Nanobody design against the HNH nuclease YajD

Target, the putative HNH nuclease YajD from Hymenobacter (possibly a single domain): MPSLPKPVRRPWQPTPQKREYQQHAARSPEYGTARWQKARVAQLARQPCCAACTAVGRTTPATVADHIQPVRLGGDFWDPANHQSLCRPCHQRKSASERAQ

Starting nanobody, numbered sequentially along its chain: QVQLVESGGGLVQAGGSLRLSCAASGITISNSIVGWYRQAPGKERELVAGIYVGDDRIYYADSVKGRFTISRDNAKNTVYLQMNSLKPEDTAVYYCAAYRVSDLTKKYWGQGTQVTVSS

Here is the predicted structure of the unmutated complex.
């Protein structure tokens, strides 16, 4: 007698944690350090408004400490001269522009 | 090599209109923040209008709101300033300036174009 096919099973967790981690591995591990947390706080205190919004003539609170030259493109991670403050929308747009590079 | 070239300035009677152009090369304005500045004799240079070209966030100084309109044409890589209802107080050298979104530490300037508004 032919046997019935097995029931379809649920592919539950395609959890390629390696892929999710690899997306974040493009970021330097220094982002997770206490040293970075202090540098971020210092940058946002020094420049509390978004640099990009200021450049266009608007005043917007900043929430991101951003590397002016991205670290993956050779920017110095720790040099405060390579830090700036951005609001989230401006940081997202800058990041998109950098991915095209 | 980034170049910004202003044009469209001139002499106009009060109440008249002019349209300034800022033609860019070496920088793609769709990924830029562009501003129009002016400097009258003996005064500091001031931002009068700005545009974040990628999402069209726009700023106007209070002194020009309702009279000046900033716009862009990405295909021509050009930003414009339409100046209506001109006043003698608008007399200045007008400059365009730009930043790449990817590097806000480098501000590029044009050479300027004179706008003179007579009574």
């Amino acid at each position: 007698m032919p046997s019935l096919p097995k029931p379809v099973r649920r592919p539950w967790q395609p959890t390629p944690q390696k892929r999710e981690y690899q997306q974040h591995a493009a970021r330097s591990p220094e982002y997770g350090t206490a040293r970075w947390q202090k540098a971020r706080v210092a940058q946002l205190a020094r420049q509390p408004c978004c640099a990009a919004c200021t450049a266009v003539g608007r005043t917007t609170p900043a929430t991101v400490a951003d590397h002016i030259q991205p670290v993956r493109l050779g920017g110095d991670f720790w040099d405060p001269a390579n830090h700036q403050s951005l609001c989230r929308p401006c940081h997202q747009r800058k990041s998109a522009s950098e991915r095209a590079q | 090599q980034v170049q910004l070239v202003e044009s469209g300035g001139g002499l106009v009677q009060a109440g008249g209109s002019l349209r300034l152009s800022c033609a860019a090369s070496g920088i793609t304005i769709s990924n830029s923040i562009v501003g129009w500045y002016r400097q009258a004799p003996g005064k500091e240079r001031e931002l009068v209008a700005g545009i974040y070209v990628g999402d069209d966030r726009i700023y106007y100084a209070d002194s020009v709101k309702g009279r000046f309109t900033i716009s862009r044409d990405n295909a021509k890589n050009t930003v414009y300033l339409q100046m209506n209802s001109l006043k003698p107080e608008d007399t200045a050298v007008y400059y365009c300036a730009a930043y790449r979104v990817s590097d806000l530490t480098k501000k590029y300037w044009g050479q300027g174009t004179q706008v003179t508004v007579s009574s």

All structures and binding outcomes here are computed estimates that no experiment has tested.

Design 1. The nanobody's Arg57, in CDR2, rests against target Arg58. What's the binding verdict on p.Arg57Ala? Prediction: unfavorable, with much weaker binding. No reliable complex emerges. The long side chain probably supplies packing that alanine cannot, despite facing another positive charge.

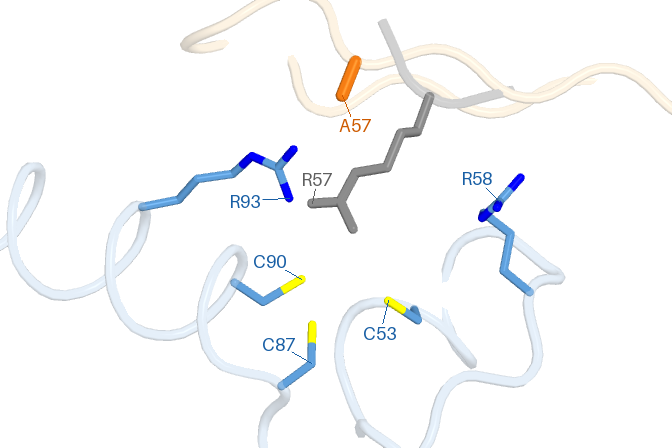
The p.Arg57Ala site near target Arg58 and Arg93, with the old side chain gray, the new one orange and target residues blue. In every panel, a dashed line is a polar contact in that particular model; the text follows the consensus of the predictions, so the two can differ.

Design 2. Tyr99, in CDR3, packs against target Ala55. If p.Tyr99Val were made, would you call the result a stronger or weaker binder? Prediction: much weaker. The model finds no convincing placement, perhaps because valine is too short to reach this helix.

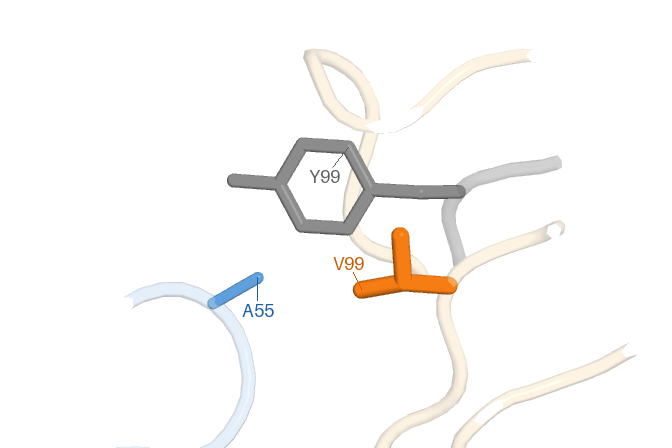
The p.Tyr99Val mutation beside target Ala55.

Design 3. Ser102, in CDR3, only grazes target Ile68, Lys94 and Ser97. Does p.Ser102Thr leave the target bound more firmly than the incumbent, still the starting sequence, does? Prediction: yes, far more firmly. Thr102 packs against target Ser97, although the nanobody's Val101 loses its contact with target Lys94. The added methyl group may fill a small gap while preserving the hydroxyl. This design becomes the incumbent.

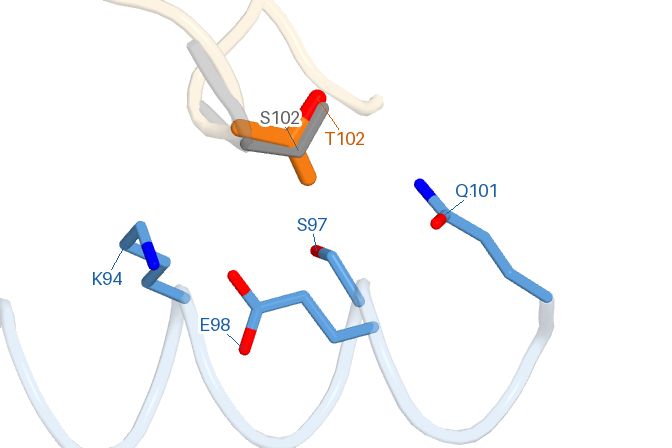
The p.Ser102Thr mutation near target Lys94, Ser97 and Glu98.

Design 4. Asn31, in CDR1, brushes target Ser97. Should you prioritize p.Asn31Asp when choosing which binders to make? Prediction: no particular reason, as binding is about the same. Asp31 forms a hydrogen bond with target Ser97, but the cost of stripping water from a charged group may cancel the benefit. The incumbent stays.

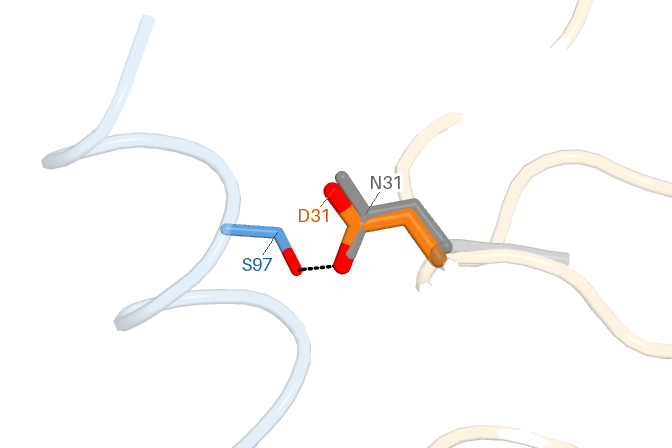
The p.Asn31Asp mutation beside target Ser97.

Design 5. Arg57 packs on target Arg58 near the like charge of target Arg93, and Tyr99 meets target Ala55. Is binding gained or reduced with p.Arg57Lys and p.Tyr99Phe together? Prediction: greatly reduced. Although both mutations are conservative, no dependable pose results. The arginine's flat guanidinium group or the tyrosine's hydroxyl may matter, but this pair cannot tell us which.

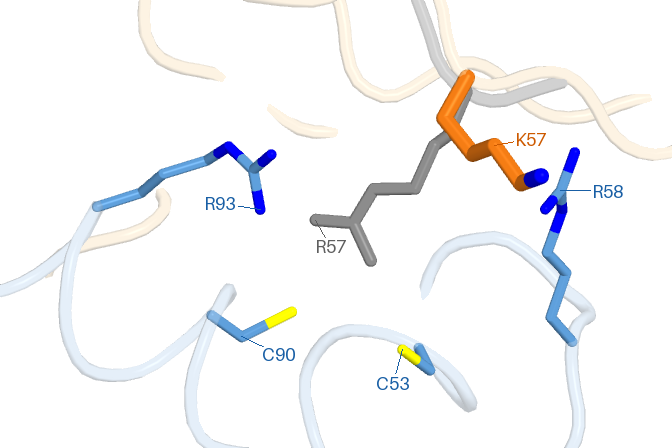
The p.Arg57Lys variant laid onto the earlier pose, near target Arg58 and Arg93.

Design 6. In CDR2, Ile51 skims target Val56 and Tyr52 lies against target Arg93. What's the verdict on p.Ile51Trp with p.Tyr52Trp? Prediction: unfavorable, with weaker binding. Trp51 still only skims, while Trp52 reaches target Ala52, Cys90 and Arg93. However, the backbone hydrogen bond from the nanobody's Ile58 to target Arg58 disappears, as does Thr102's packing. The combined bulk may push the loops out of position.

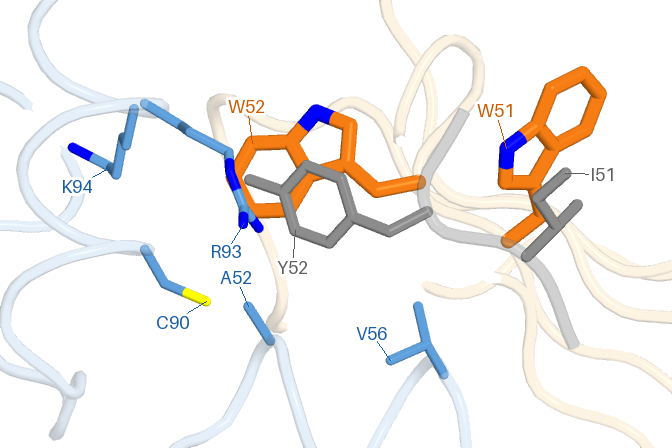
The p.Ile51Trp and p.Tyr52Trp mutations near target Ala52, Val56, Cys90 and Arg93.

Design 7. Would p.Tyr52Thr, replacing the ring that lies against target Arg93, give a stronger or weaker binder? Prediction: weaker. Thr52 touches target Cys53, and the nanobody's Val53 and Val101 take up contact with target Arg93. Meanwhile its Ile33, Thr102 and Thr105 lose their contacts with target Ala55, Ser97 and Ile68, respectively. In this sequence, the rearrangement seems to cost more than it returns.

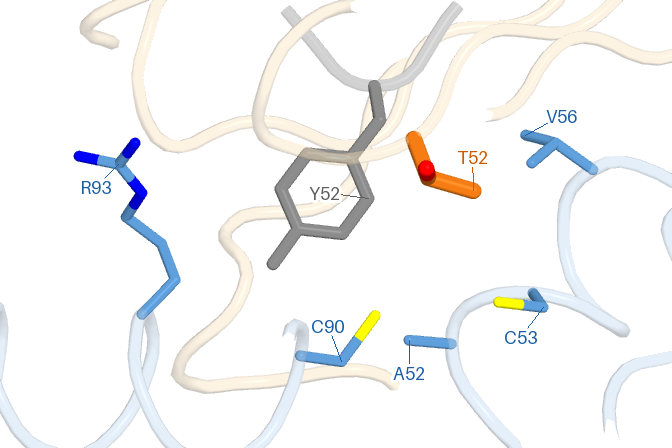
The p.Tyr52Thr mutation near target Cys53 and Arg93.

Design 8. Val101, in CDR3, now makes only glancing contact with target Lys94 and Ser97. Does p.Val101Ile hold the target more firmly than the incumbent does? Prediction: yes, more firmly. Ile101 packs against target Arg93 and Ser97. Its extra carbon probably reaches the helix, where the stems of long charged residues offer nonpolar surface. The new incumbent carries Ile101 and Thr102.

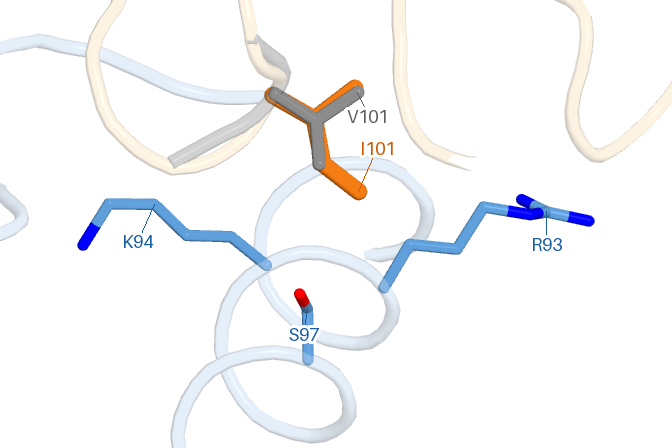
The p.Val101Ile mutation near target Arg93, Lys94 and Ser97.

Design 9. In this incumbent, Asn31 hydrogen-bonds to target Ser97, and Ile33, also in CDR1, covers target Ala52, Ala55 and Val56. Should you prioritize p.Asn31Asp with p.Ile33Pro? Prediction: no, binding falls sharply. Asp31 trades the hydrogen bond for contact with target Arg93, and Pro33 retains only target Val56. The nanobody's Tyr52 and Asp55 also come away from target Arg93. Poorer coverage of the nonpolar patch is a plausible cause, though either mutation could contribute.

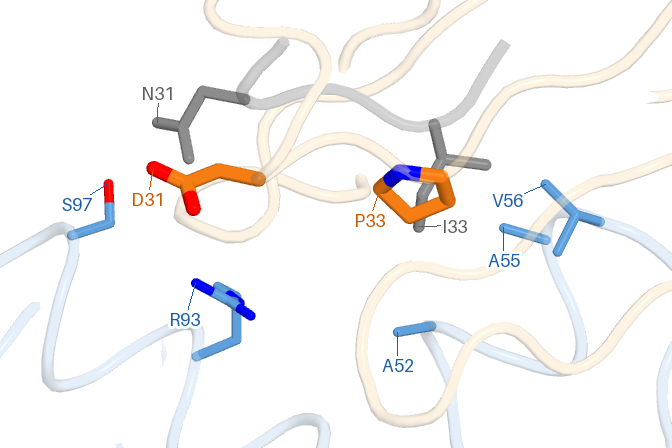
The p.Asn31Asp and p.Ile33Pro mutations near target Ala52, Ala55, Val56, Arg93 and Ser97.

Design 10. Is binding gained or reduced with p.Asn31Asp alone, now that Asn31 hydrogen-bonds to target Ser97? Prediction: reduced. Asp31 merely brushes target Arg93 and Ser97, and the nanobody's Arg57 and Thr105 lose their packing. Unlike in design 4, there is an existing hydrogen bond to forfeit, which may explain the difference. The drop is smaller than in design 9, suggesting that proline added to the damage there.

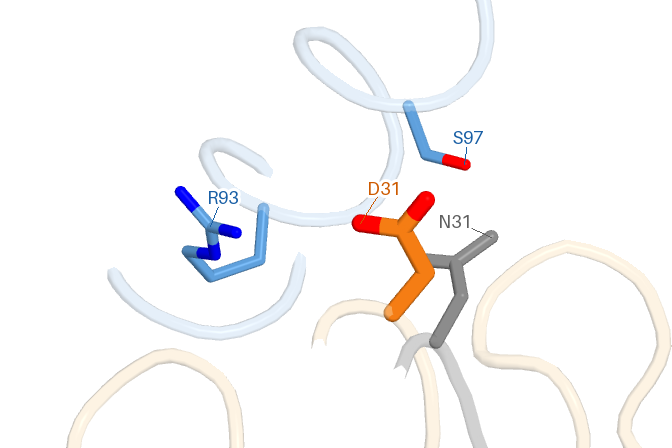
The p.Asn31Asp mutation near target Arg93 and Ser97.

Design 11. Ile33 covers target Ala52, Ala55 and Val56, while Thr105, in CDR3, touches target Ile68. What's the verdict on p.Ile33Pro with p.Thr105Ser? Prediction: unfavorable, with much weaker binding. The complex cannot be modeled with confidence. Proline is the common suspect with design 9, but neither mutation is tested alone.

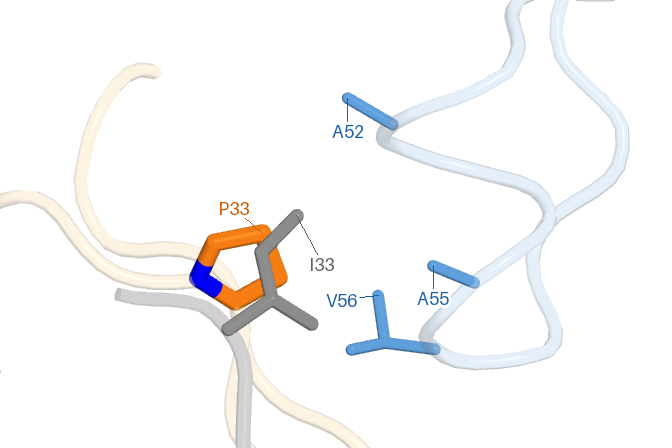
The p.Ile33Pro mutation beside target Ala52, Ala55 and Val56.

Design 12. Ile58, in CDR2, makes a backbone hydrogen bond to target Arg58. Would p.Ile58Thr give a stronger or weaker binder? Prediction: much weaker. Thr58 keeps no stable contact, and the nanobody's Tyr52 and Arg57 slip off target Arg93 and Arg58, respectively. Threonine has the same backbone atoms, so the effect is probably indirect, through how the loop sits in this sequence.

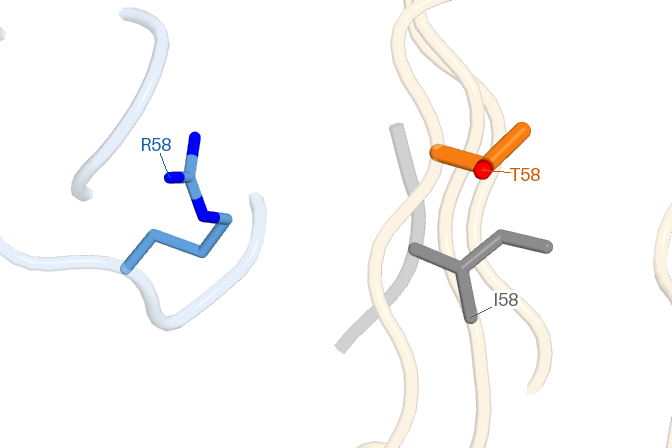
The p.Ile58Thr mutation beside target Arg58.

Design 13. Leu104, in CDR3, sits on target Ala51 and Ala52. Does p.Leu104Gly hold the target more firmly than the incumbent does? Prediction: no, far less firmly. No trustworthy pose is found. Glycine removes the side chain and loosens the backbone, probably leaving the small alanines uncovered.

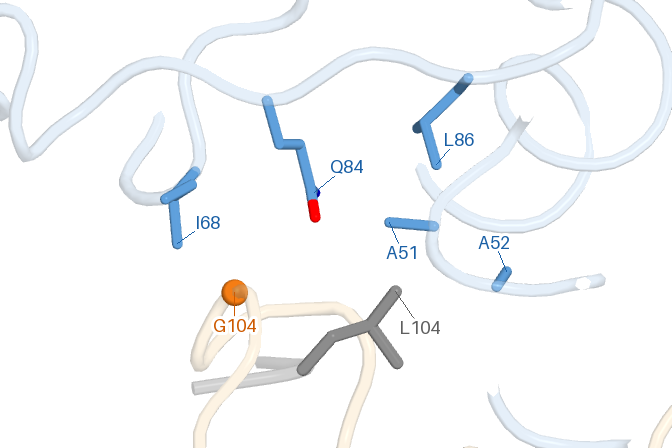
The p.Leu104Gly mutation near target Ala51, Ala52 and Ile68.

Design 14. Should you prioritize p.Leu104Thr at that same contact with target Ala51 and Ala52? Prediction: no, binding drops steeply. The placement is again uncertain. Threonine is shorter and more polar than leucine, which suggests that this spot needs nonpolar reach.

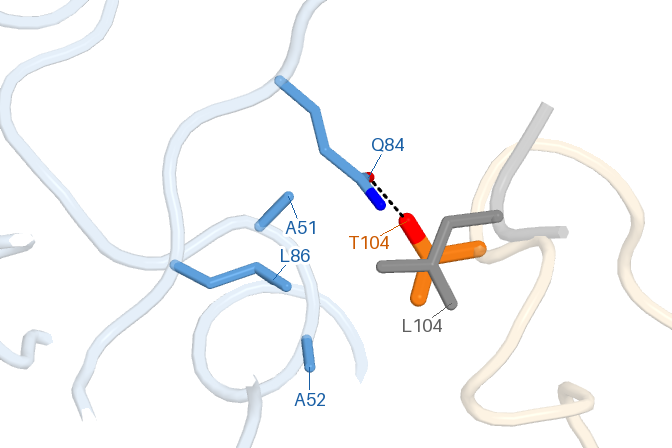
The p.Leu104Thr mutation near target Ala51, Ala52 and Gln84.

Design 15. Tyr59, in CDR2, lies over target Val56 and Gly57. Is binding gained or reduced with p.Tyr59Pro? Prediction: greatly reduced. No credible complex forms in the model. Proline removes the broad aromatic surface and may also distort the backbone beside the nanobody's hydrogen-bonding Ile58.

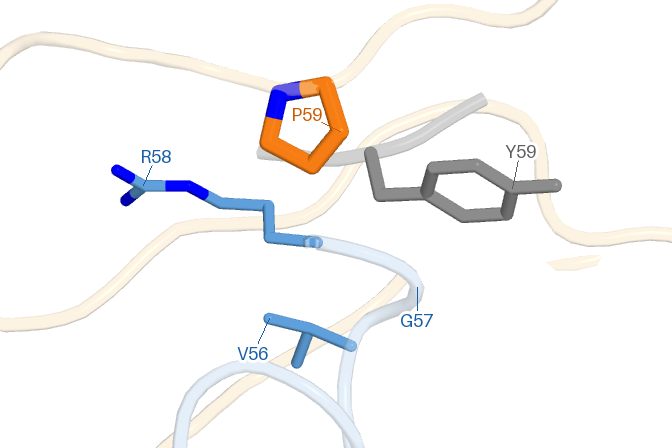
The p.Tyr59Pro mutation near target Val56, Gly57 and Arg58.

Design 16. Gly50, in CDR2, just brushes target Val56. What's the verdict on p.Gly50Arg? Prediction: unfavorable, with much weaker binding. The model settles on no clear pose. There is probably too little room for a long, charged side chain where the target's valine approaches.

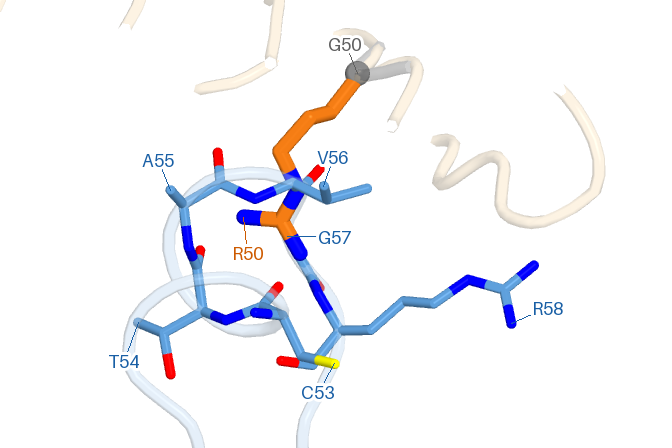
The p.Gly50Arg variant laid onto the earlier pose, near target Ala55, Val56 and Gly57.

Design 17. Tyr52 now contacts target Val56, Cys90 and Arg93, and Ile58 makes its backbone bond to target Arg58. Would p.Tyr52Thr with p.Ile58Thr give a stronger or weaker binder? Prediction: stronger. Thr52 packs on target Cys53, and Thr58 keeps the backbone bond. The nanobody's Ser30 gains a backbone hydrogen bond to target Arg93, its Val53 meets target Pro89, and framework Leu47 meets target Val56. Its Asn31, Ile33 and Asp55 each give up some contact. Both mutations lowered predicted binding separately, although p.Tyr52Thr was tried before Ile101 was present. Together they may let CDR2 settle differently, and both join the incumbent.

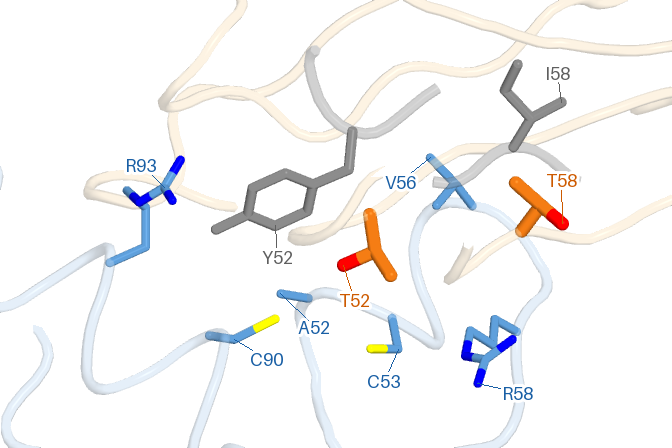
The p.Tyr52Thr and p.Ile58Thr mutations near target Cys53, Val56, Arg58 and Arg93.

Design 18. Thr52 rests on target Cys53. Does p.Thr52Ser hold the target more firmly than the incumbent does? Prediction: no, far less firmly. Ser52 only grazes target Cys53, Val56 and Arg58. The nanobody's Ser30 loses its hydrogen bond, and its Val53 and Tyr59 lose packing. Threonine's methyl group appears to support the new arrangement.

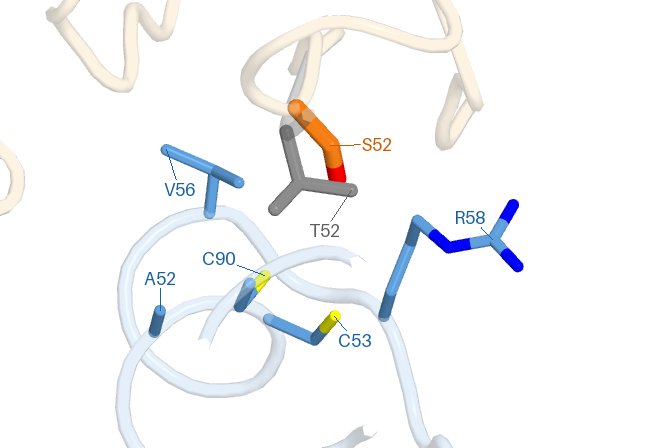
The p.Thr52Ser mutation near target Cys53, Val56 and Arg58.

Design 19. Leu104 still covers target Ala51 and Ala52. Should you prioritize p.Leu104Thr in this incumbent? Prediction: no, binding falls sharply. Thr104 reaches only target Ala52, and the nanobody's Ser30 and Val53 lose their holds on target Arg93 and Pro89. As in designs 13 and 14, leucine's nonpolar bulk seems to anchor the wider interface.

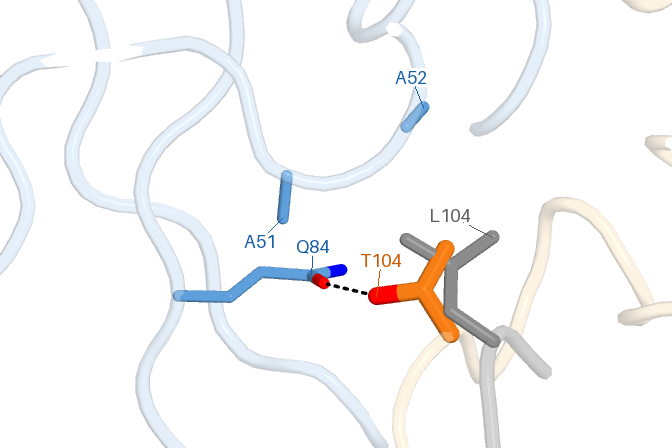
The p.Leu104Thr mutation beside target Ala51, Ala52 and Gln84.

The best overall is design 17, carrying p.Tyr52Thr, p.Ile58Thr, p.Val101Ile and p.Ser102Thr. Its interface is confidently modeled, and it is predicted to bind far better than the starting nanobody.

Final sequence: QVQLVESGGGLVQAGGSLRLSCAASGITISNSIVGWYRQAPGKERELVAGITVGDDRTYYADSVKGRFTISRDNAKNTVYLQMNSLKPEDTAVYYCAAYRITDLTKKYWGQGTQVTVSS

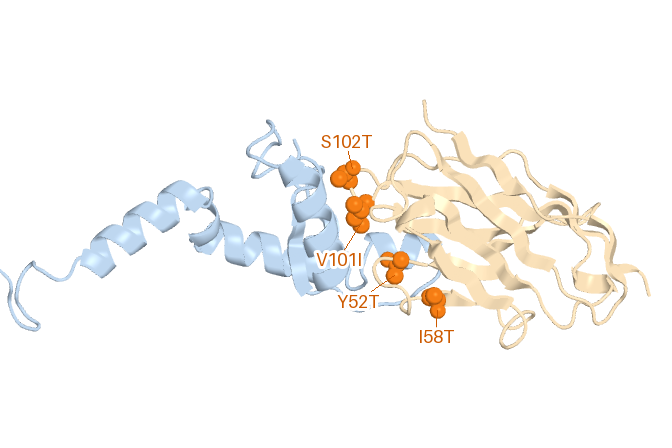
The whole final complex, with the target pale blue, the nanobody pale orange and side chains that differ from the start shown as orange spheres.

What does this target want? The predictions favor nonpolar cover for its helical patch of Ala51, Ala52, Ala55 and Val56, supplied by the nanobody's Leu104, Ile33, Tyr99 and Leu47. Along the target's Gly57 and Arg58 loop, they favor Arg57 and Tyr59 in the nanobody, with a backbone hydrogen bond from position 58. Threonine suits nanobody positions 52 and 58 as a pair, with Thr52 against target Cys53.

On the target helix bearing Pro89, Cys90, Arg93 and Lys94, the predictions favor compact, branched side chains, namely the nanobody's Val53 and Ile101, plus the backbone bond from its Ser30. They also favor threonine over serine at nanobody position 102, although it is not among the main final contacts.

In the nanobody, the predictions argue against shortening Arg57, Tyr99, Leu104 or Thr52, and against arginine at 50, paired tryptophans at 51 and 52, aspartate at 31, and proline at 59 and probably 33.